# An antibody Fv against the helical face of a phage structural protein

The starting design is an antibody Fv that sits along one helix of its target, a structural protein from an unclassified Caudoviricetes phage. All structures and binding effects described here are computed, not measured.

Target sequence: MSSLPEVKDALYSHLLTLWADKTPVVLDNEANNSEPAEWIRAVIIPLDGAQTTLGRRGNRKYTRAGTIIVSVFTKRGEGSAQADKWAEEIRGMFEGNRVGPAWFLECEVRSIGEDGSYYQVNVDCTFNYEEMK

Starting design: VH: EVQLQESGAELVRPGTSVKMSCKAAGYTFKYYFMGWVKQRPGHGLEWIGDIFPYLGFTNYNEKFKGKATLTADTSSSTAYMQLSSLTSEDSALYYCARPSQDAYGIFDYWGQGTLVTVSA VL: DIVMTQSPASLSASVGETVTITCRASENIDDYFTWYQQKQGKSPQLLVYNADNLYEGVPSRFSGSGSGTQFSLKINSLQPEDFGSYYCQHNDYYTTTFGTGTKLEIK

Co-folded model of the target and the binder:
């Protein structure tokens, strides 16, 4: 049985372990008070789900969906190569994998372009998990 | 290079608590789960639980909920386990173990073990 | 809860023999399966992960196989350093279960 907080903890710990210390990482709505040259941000956005079995309360299975969005920020004006490389590494962490209680579908890599002091690429990965209520 | 150094043996009385430590070196402590495993003669290995130090995220074997409490101090790269309400069943060797980078529960580095003896 | 059952519980063999120990999972665990070796007086050591991958430094006389519910560890041409205990493990997304253990003793 998994809840959204448990799923978030599993996904964030997975990301942090595999990313190690490549850059600073900002999770969810945390403040970023430094101006590092390069960094990533991750946020999990829950989506709607559907009940997949009938049963009494506490014994109903729901298939929930969500998206983890990992944003890669590299220094503005230096091209896209580093951001693209890191985005593909992040896609490989999730796409088609089971991570804890979640199973991932396709990831989408989106170039956002220059935003303030940074060049930005997003990796949007959709996942499902099951919850009993 | 990766090293896990556990605290020394403990001789304790029933009904009390004990807190043991596991000091990590040679890797980024805060970004790896730290697991704890119990070993008694005749009972093999039992997984107690783990903790992700950076997030404070813990998982417990249901058997050990209420018995074991896992904490971590990222500034000292040290994980802790406290066992409460000790009985003779808690006399065992307790290992800390670090899982591999990309898998839950595949322990590639182990401490030397902390022996706990609960004696009346 | 997943139960991991090893057999045999103990086994006597001579240096040079080939032995196989098995582990059964109570339900399908795909290849989320690991073997550990524990020599007397030492901490456990990772031996095989993902059912059939040898950990770095493990001699090639060891091999793991299986998937689903039935898993085996084969040791060809036993050496004196191979005697000790062997534990299987199911590693899952935030929990894990060890098997009951197999003690390998010199005959």

Residues are numbered sequentially along each chain. Binder residues are marked VH or VL, and the others belong to the target.

The helix presents Asp9, Tyr12, Ser13, Leu16, Thr17 and Leu18 to the three VH loops, and CDR-H1 also reaches Ala20 and Asp21 just beyond it. CDR-L3 meets Ser2, Arg98, Gly100 and Pro101. Each candidate is built from, and compared with, the best design so far, called the template.

## The VH loops along the helix

VH F57Y with VH Q101Y likely gives a far poorer binder than the template. In the template, VH Phe57 of CDR-H2 rests on Asp9, while VH Gln101 of CDR-H3 touches Thr17 and Leu18 and hydrogen-bonds to the Thr17 backbone. Both replacements add bulk that may not fit, but the candidate cannot be placed reliably, so the cause is uncertain.

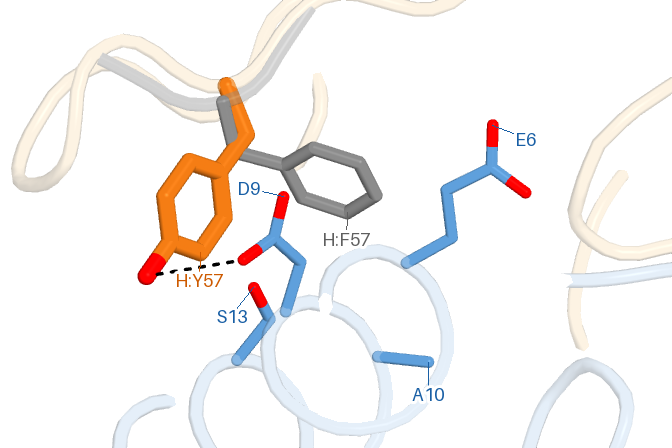
VH F57Y near Glu6, Asp9, Ala10 and Ser13, with the old side chain gray, the new one orange and target residues blue. Dashes in these pictures mark polar contacts in a single prediction; some don't hold up in repeat predictions, and the text doesn't count them.

Consider VH Y32H with VH Y104G. Predicted affinity rises, and this candidate becomes the template. VH His32 only grazes Thr17, which the tyrosine lay against, and VH Gly104 gives up faint contacts with Ala10, His14, Val99 and Gly100. Elsewhere, VH Asp102 gains a hydrogen bond to His14 and VH Phe57 reaches Ala10, although VH Gln101 loses Thr17. Smaller side chains may let the loops settle differently against the helix.

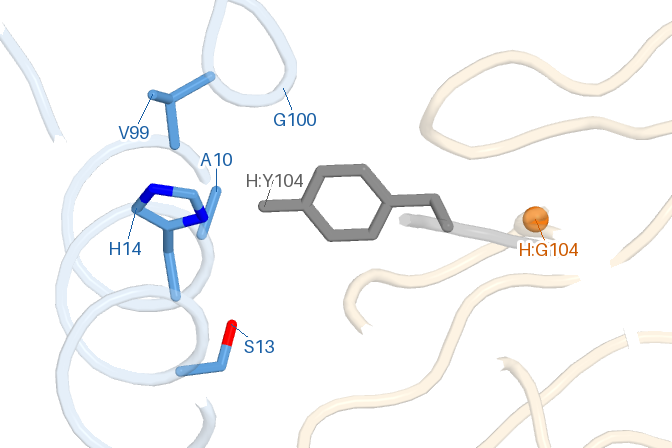
VH Y104G beside Ala10, Ser13, His14, Val99 and Gly100.

The VH H32Y and VH Y54I mutations severely compromise predicted affinity, leaving no dependable model of the complex. The first restores a tyrosine that the starting design accommodated beside Thr17. Suspicion therefore leans toward the second, which replaces the broad CDR-H2 ring lying on Leu16 with a short, branched side chain.

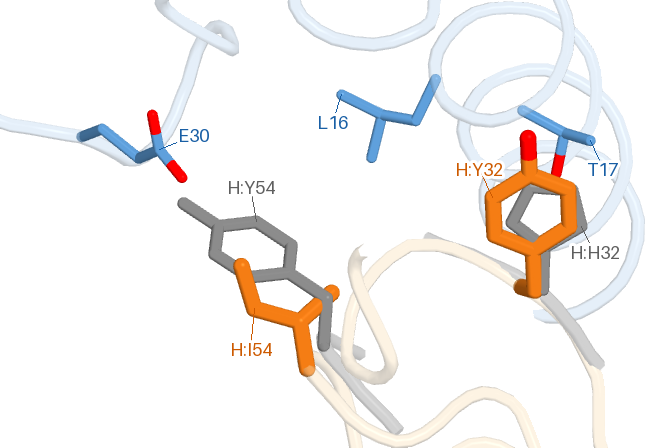
VH Y54I and VH H32Y, overlaid on the template's pose near Leu16, Thr17 and Glu30.

## The edges of the interface

The computed effect of VH T28I with VL Y93R is a large reduction in binding. In the template, VH Thr28 of CDR-H1 only brushes Asp21, whereas VL Tyr93 of CDR-L3 covers Ala10, Gly100 and Pro101. Arginine seems ill suited to that largely nonpolar patch, particularly with Arg98 nearby, but no reliable pose emerges to confirm this.

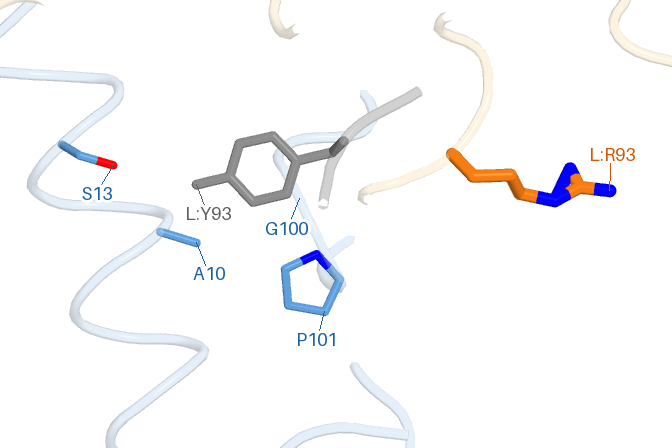
VL Y93R, overlaid on the template's pose near Ala10, Ser13, Gly100 and Pro101.

For the VH Y31L and VH Q101L variant, we expect stronger binding, and both mutations enter the template. VH Leu31 keeps the tyrosine's contacts with Leu16 and Asp21 and its backbone hydrogen bond to Thr17, and adds Ala20. VH Leu101 spans His14, Thr17 and Leu18, where glutamine reached only Leu18. Either leucine may help by burying more nonpolar surface at this end of the helix.

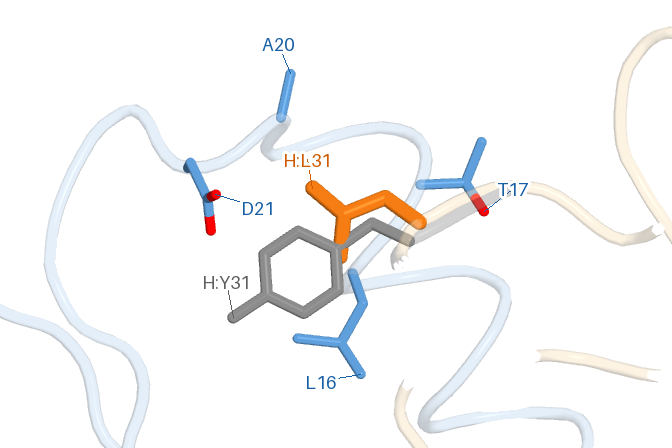
VH Y31L among Leu16, Thr17, Ala20 and Asp21.

## The CDR-H2 patch

VH F52L with VH L55P is predicted to make a much poorer binder, whose position on the target is unresolved. In the template, VH Phe52 and VH Leu55 both cover Ser13 and Leu16, and the leucine also meets Tyr12. The mutations probably thin this cover, and proline may also distort the loop.

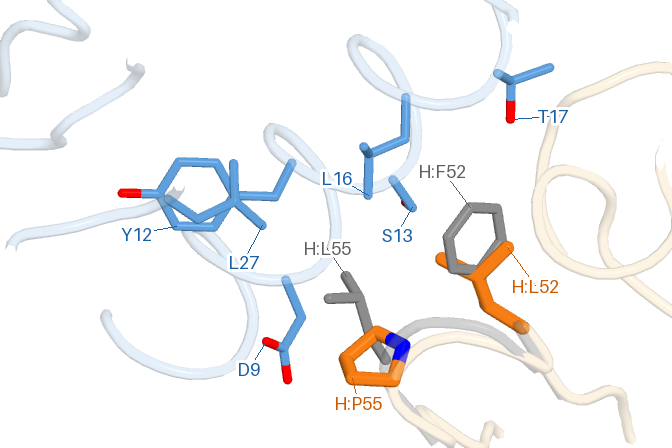
VH L55P and VH F52L, overlaid on the template's pose near Tyr12, Ser13 and Leu16.

With VH Y54D and VH F57L, predicted affinity falls sharply, and no trustworthy pose is found. The template's rings lie on Leu16 and on Asp9 and Ala10, respectively. Leucine preserves nonpolar character at VH 57, but aspartate at VH 54 would put a charge against Leu16, a plausible liability.

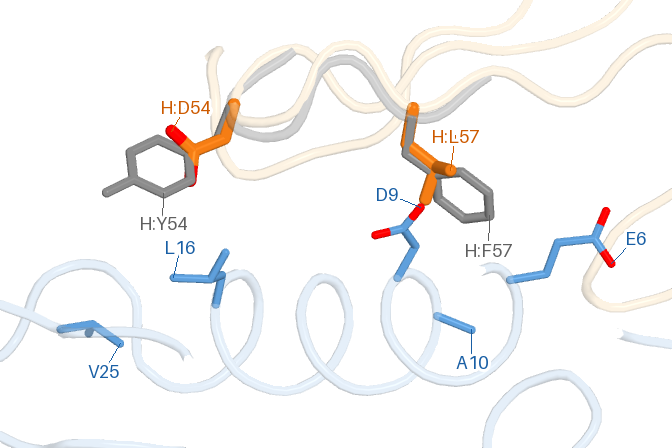
VH F57L and VH Y54D, overlaid on the template's pose near Asp9, Ala10 and Leu16.

The VH Y54V and VH F57D mutations greatly weaken modelled binding, again without a settled pose. Valine may be too short to cover Leu16, and aspartate at VH 57 could be repelled by Asp9 and nearby Glu6.

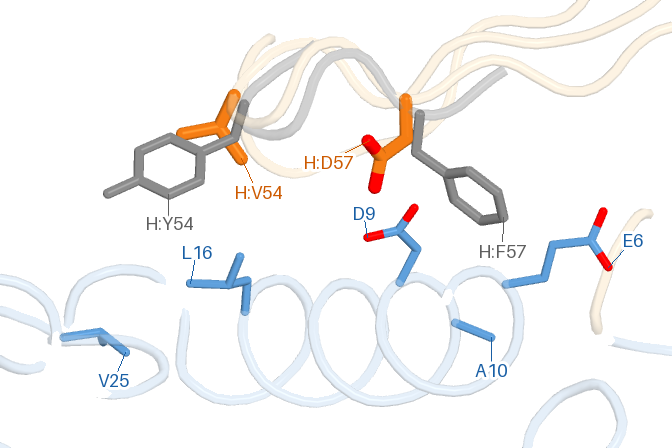
VH F57D and VH Y54V, overlaid on the template's pose near Glu6, Asp9, Ala10 and Leu16.

## CDR-H1 and the neighboring loops

The predicted effect of VH K30R with VH F33G is a steep drop in binding. The Fv adopts a different pose: VH Arg30 skims Asp48, Gly49 and Ala50, whereas lysine skimmed Asp21. VH Gly33 makes no lasting contact, so losing the phenylalanine ring on Ser13 may remove an anchor.

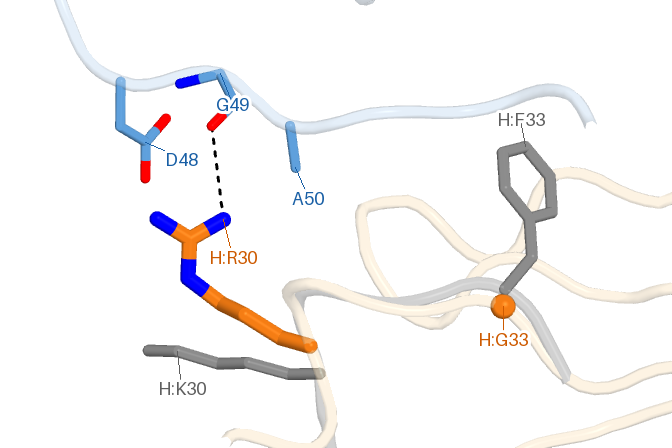
VH K30R and VH F33G near Asp48, Gly49 and Ala50, with the template laid onto the candidate's pose.

For VH L31Y with VH L101K, we expect weaker binding than the template's. VH Tyr31 retains Leu16 and the backbone hydrogen bond to Thr17 but loses Ala20 and Asp21. VH Lys101 merely grazes Thr17 and leaves His14 and Leu18. A flexible, charged side chain appears to cover this surface less well than leucine.

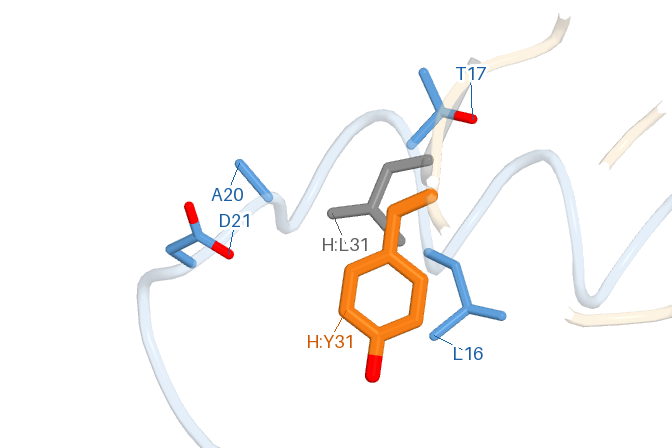
VH L31Y beside Leu16, Thr17, Ala20 and Asp21.

VH F52H with VL Y94G likely yields a far weaker binder, for which no convincing complex is obtained. Histidine offers a smaller, more polar ring to Ser13 and Leu16, while glycine removes the CDR-L3 side chain resting on Pro101. Either loss could be responsible.

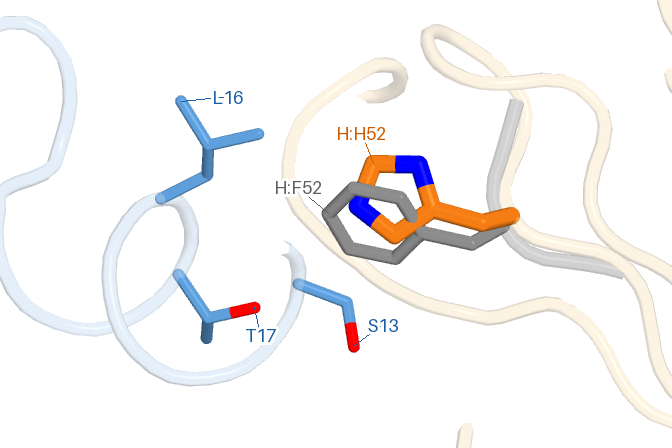
VH F52H, overlaid on the template's pose near Ser13, Leu16 and Thr17.

## The two ends of the helix

Consider VH L55V with VH F57V. Computed affinity is greatly lowered, and the binding mode is uncertain. Both mutations keep nonpolar character but shorten the side chain. Valine may fail to reach Tyr12, Ser13 and Leu16 from VH 55, or Asp9 and Ala10 from VH 57.

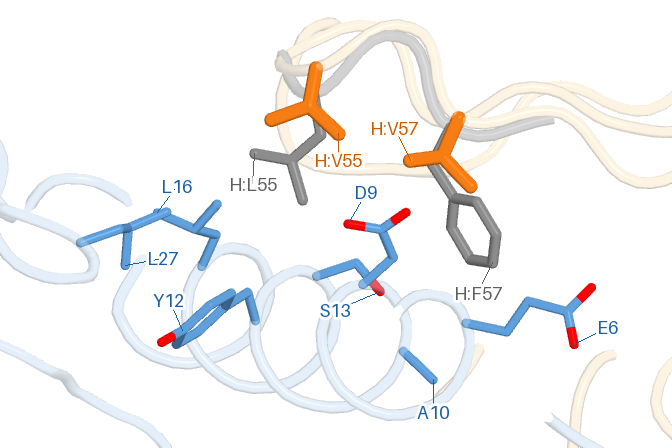
VH L55V and VH F57V, overlaid on the template's pose near Asp9, Ala10, Tyr12, Ser13 and Leu16.

The VH K30R and VH F57I mutations boost predicted affinity, and both are carried forward. VH Arg30 forms a salt bridge with Asp21, which lysine scarcely touched. VH Ile57 keeps Asp9 but loses Ala10. The salt bridge is a plausible source of the gain, though the pair is not separated. Evidently VH 57 need not be aromatic, and the earlier loss with K30R more likely reflects F33G.

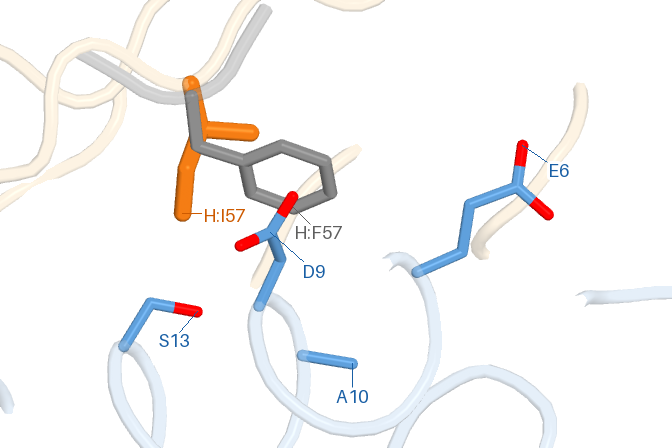
VH F57I near Glu6, Asp9, Ala10 and Ser13.

The modelled effect of VH L31D with VH D102S is a large reduction in binding, with no credible pose. Aspartate replaces the leucine resting on Ala20 and brings a negative charge near Asp21. Serine may be unable to maintain the hydrogen bond that VH Asp102 makes to His14.

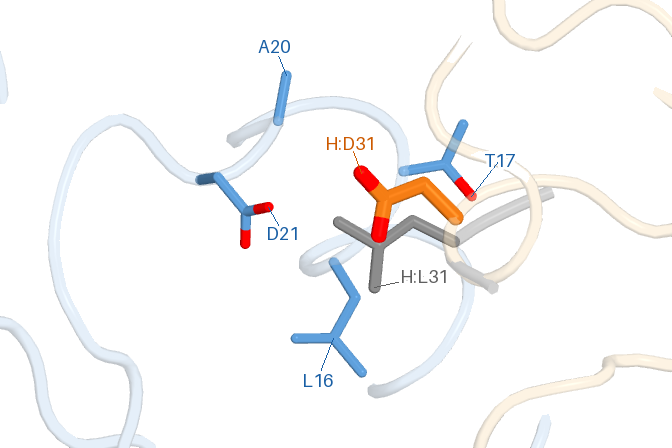
VH L31D, overlaid on the template's pose near Leu16, Thr17, Ala20 and Asp21.

## The whole interface

The best design carries VH K30R, Y31L, Y32H, F57I, Q101L and Y104G, with VL unchanged. It has a confidently modelled interface and is predicted to bind far better than the starting design.

Final design: VH: EVQLQESGAELVRPGTSVKMSCKAAGYTFRLHFMGWVKQRPGHGLEWIGDIFPYLGITNYNEKFKGKATLTADTSSSTAYMQLSSLTSEDSALYYCARPSLDAGGIFDYWGQGTLVTVSA VL: DIVMTQSPASLSASVGETVTITCRASENIDDYFTWYQQKQGKSPQLLVYNADNLYEGVPSRFSGSGSGTQFSLKINSLQPEDFGSYYCQHNDYYTTTFGTGTKLEIK

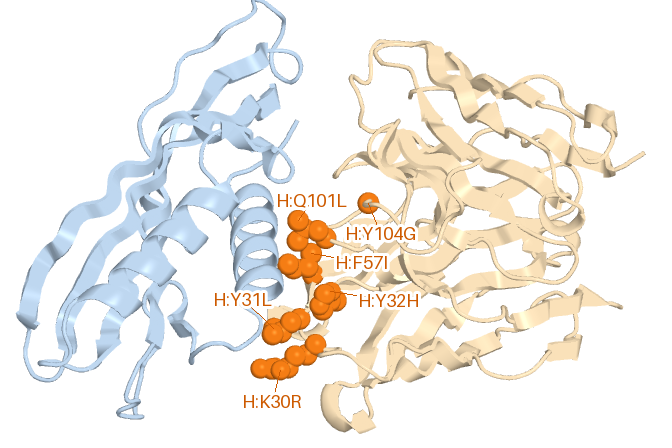
The final complex, with the target pale blue, the binder pale orange and side chains that differ from the start as orange spheres.

Because the mutations come in pairs, individual preferences remain inferences. The predictions favor nonpolar cover along the helix: VH Phe33, Phe52, Tyr54 and Leu55 over Tyr12, Ser13 and Leu16, isoleucine or phenylalanine at VH 57, and leucines at VH 31 and 101. Small residues, histidine at VH 32 and glycine at VH 104, appear to suit the adjoining space.

Polar partners complete the favored interface: VH Arg30 pairs with Asp21, VH Asp102 with His14, and VL Asp92 with Arg98. VL Tyr93 covers Ala10, Gly100 and Pro101, while VL Tyr94 hydrogen-bonds to Ser2. The predictions argue against shrinking the side chains over Ser13 and Leu16, putting charges on nonpolar patches, and placing acidic residues beside Asp9 or Asp21.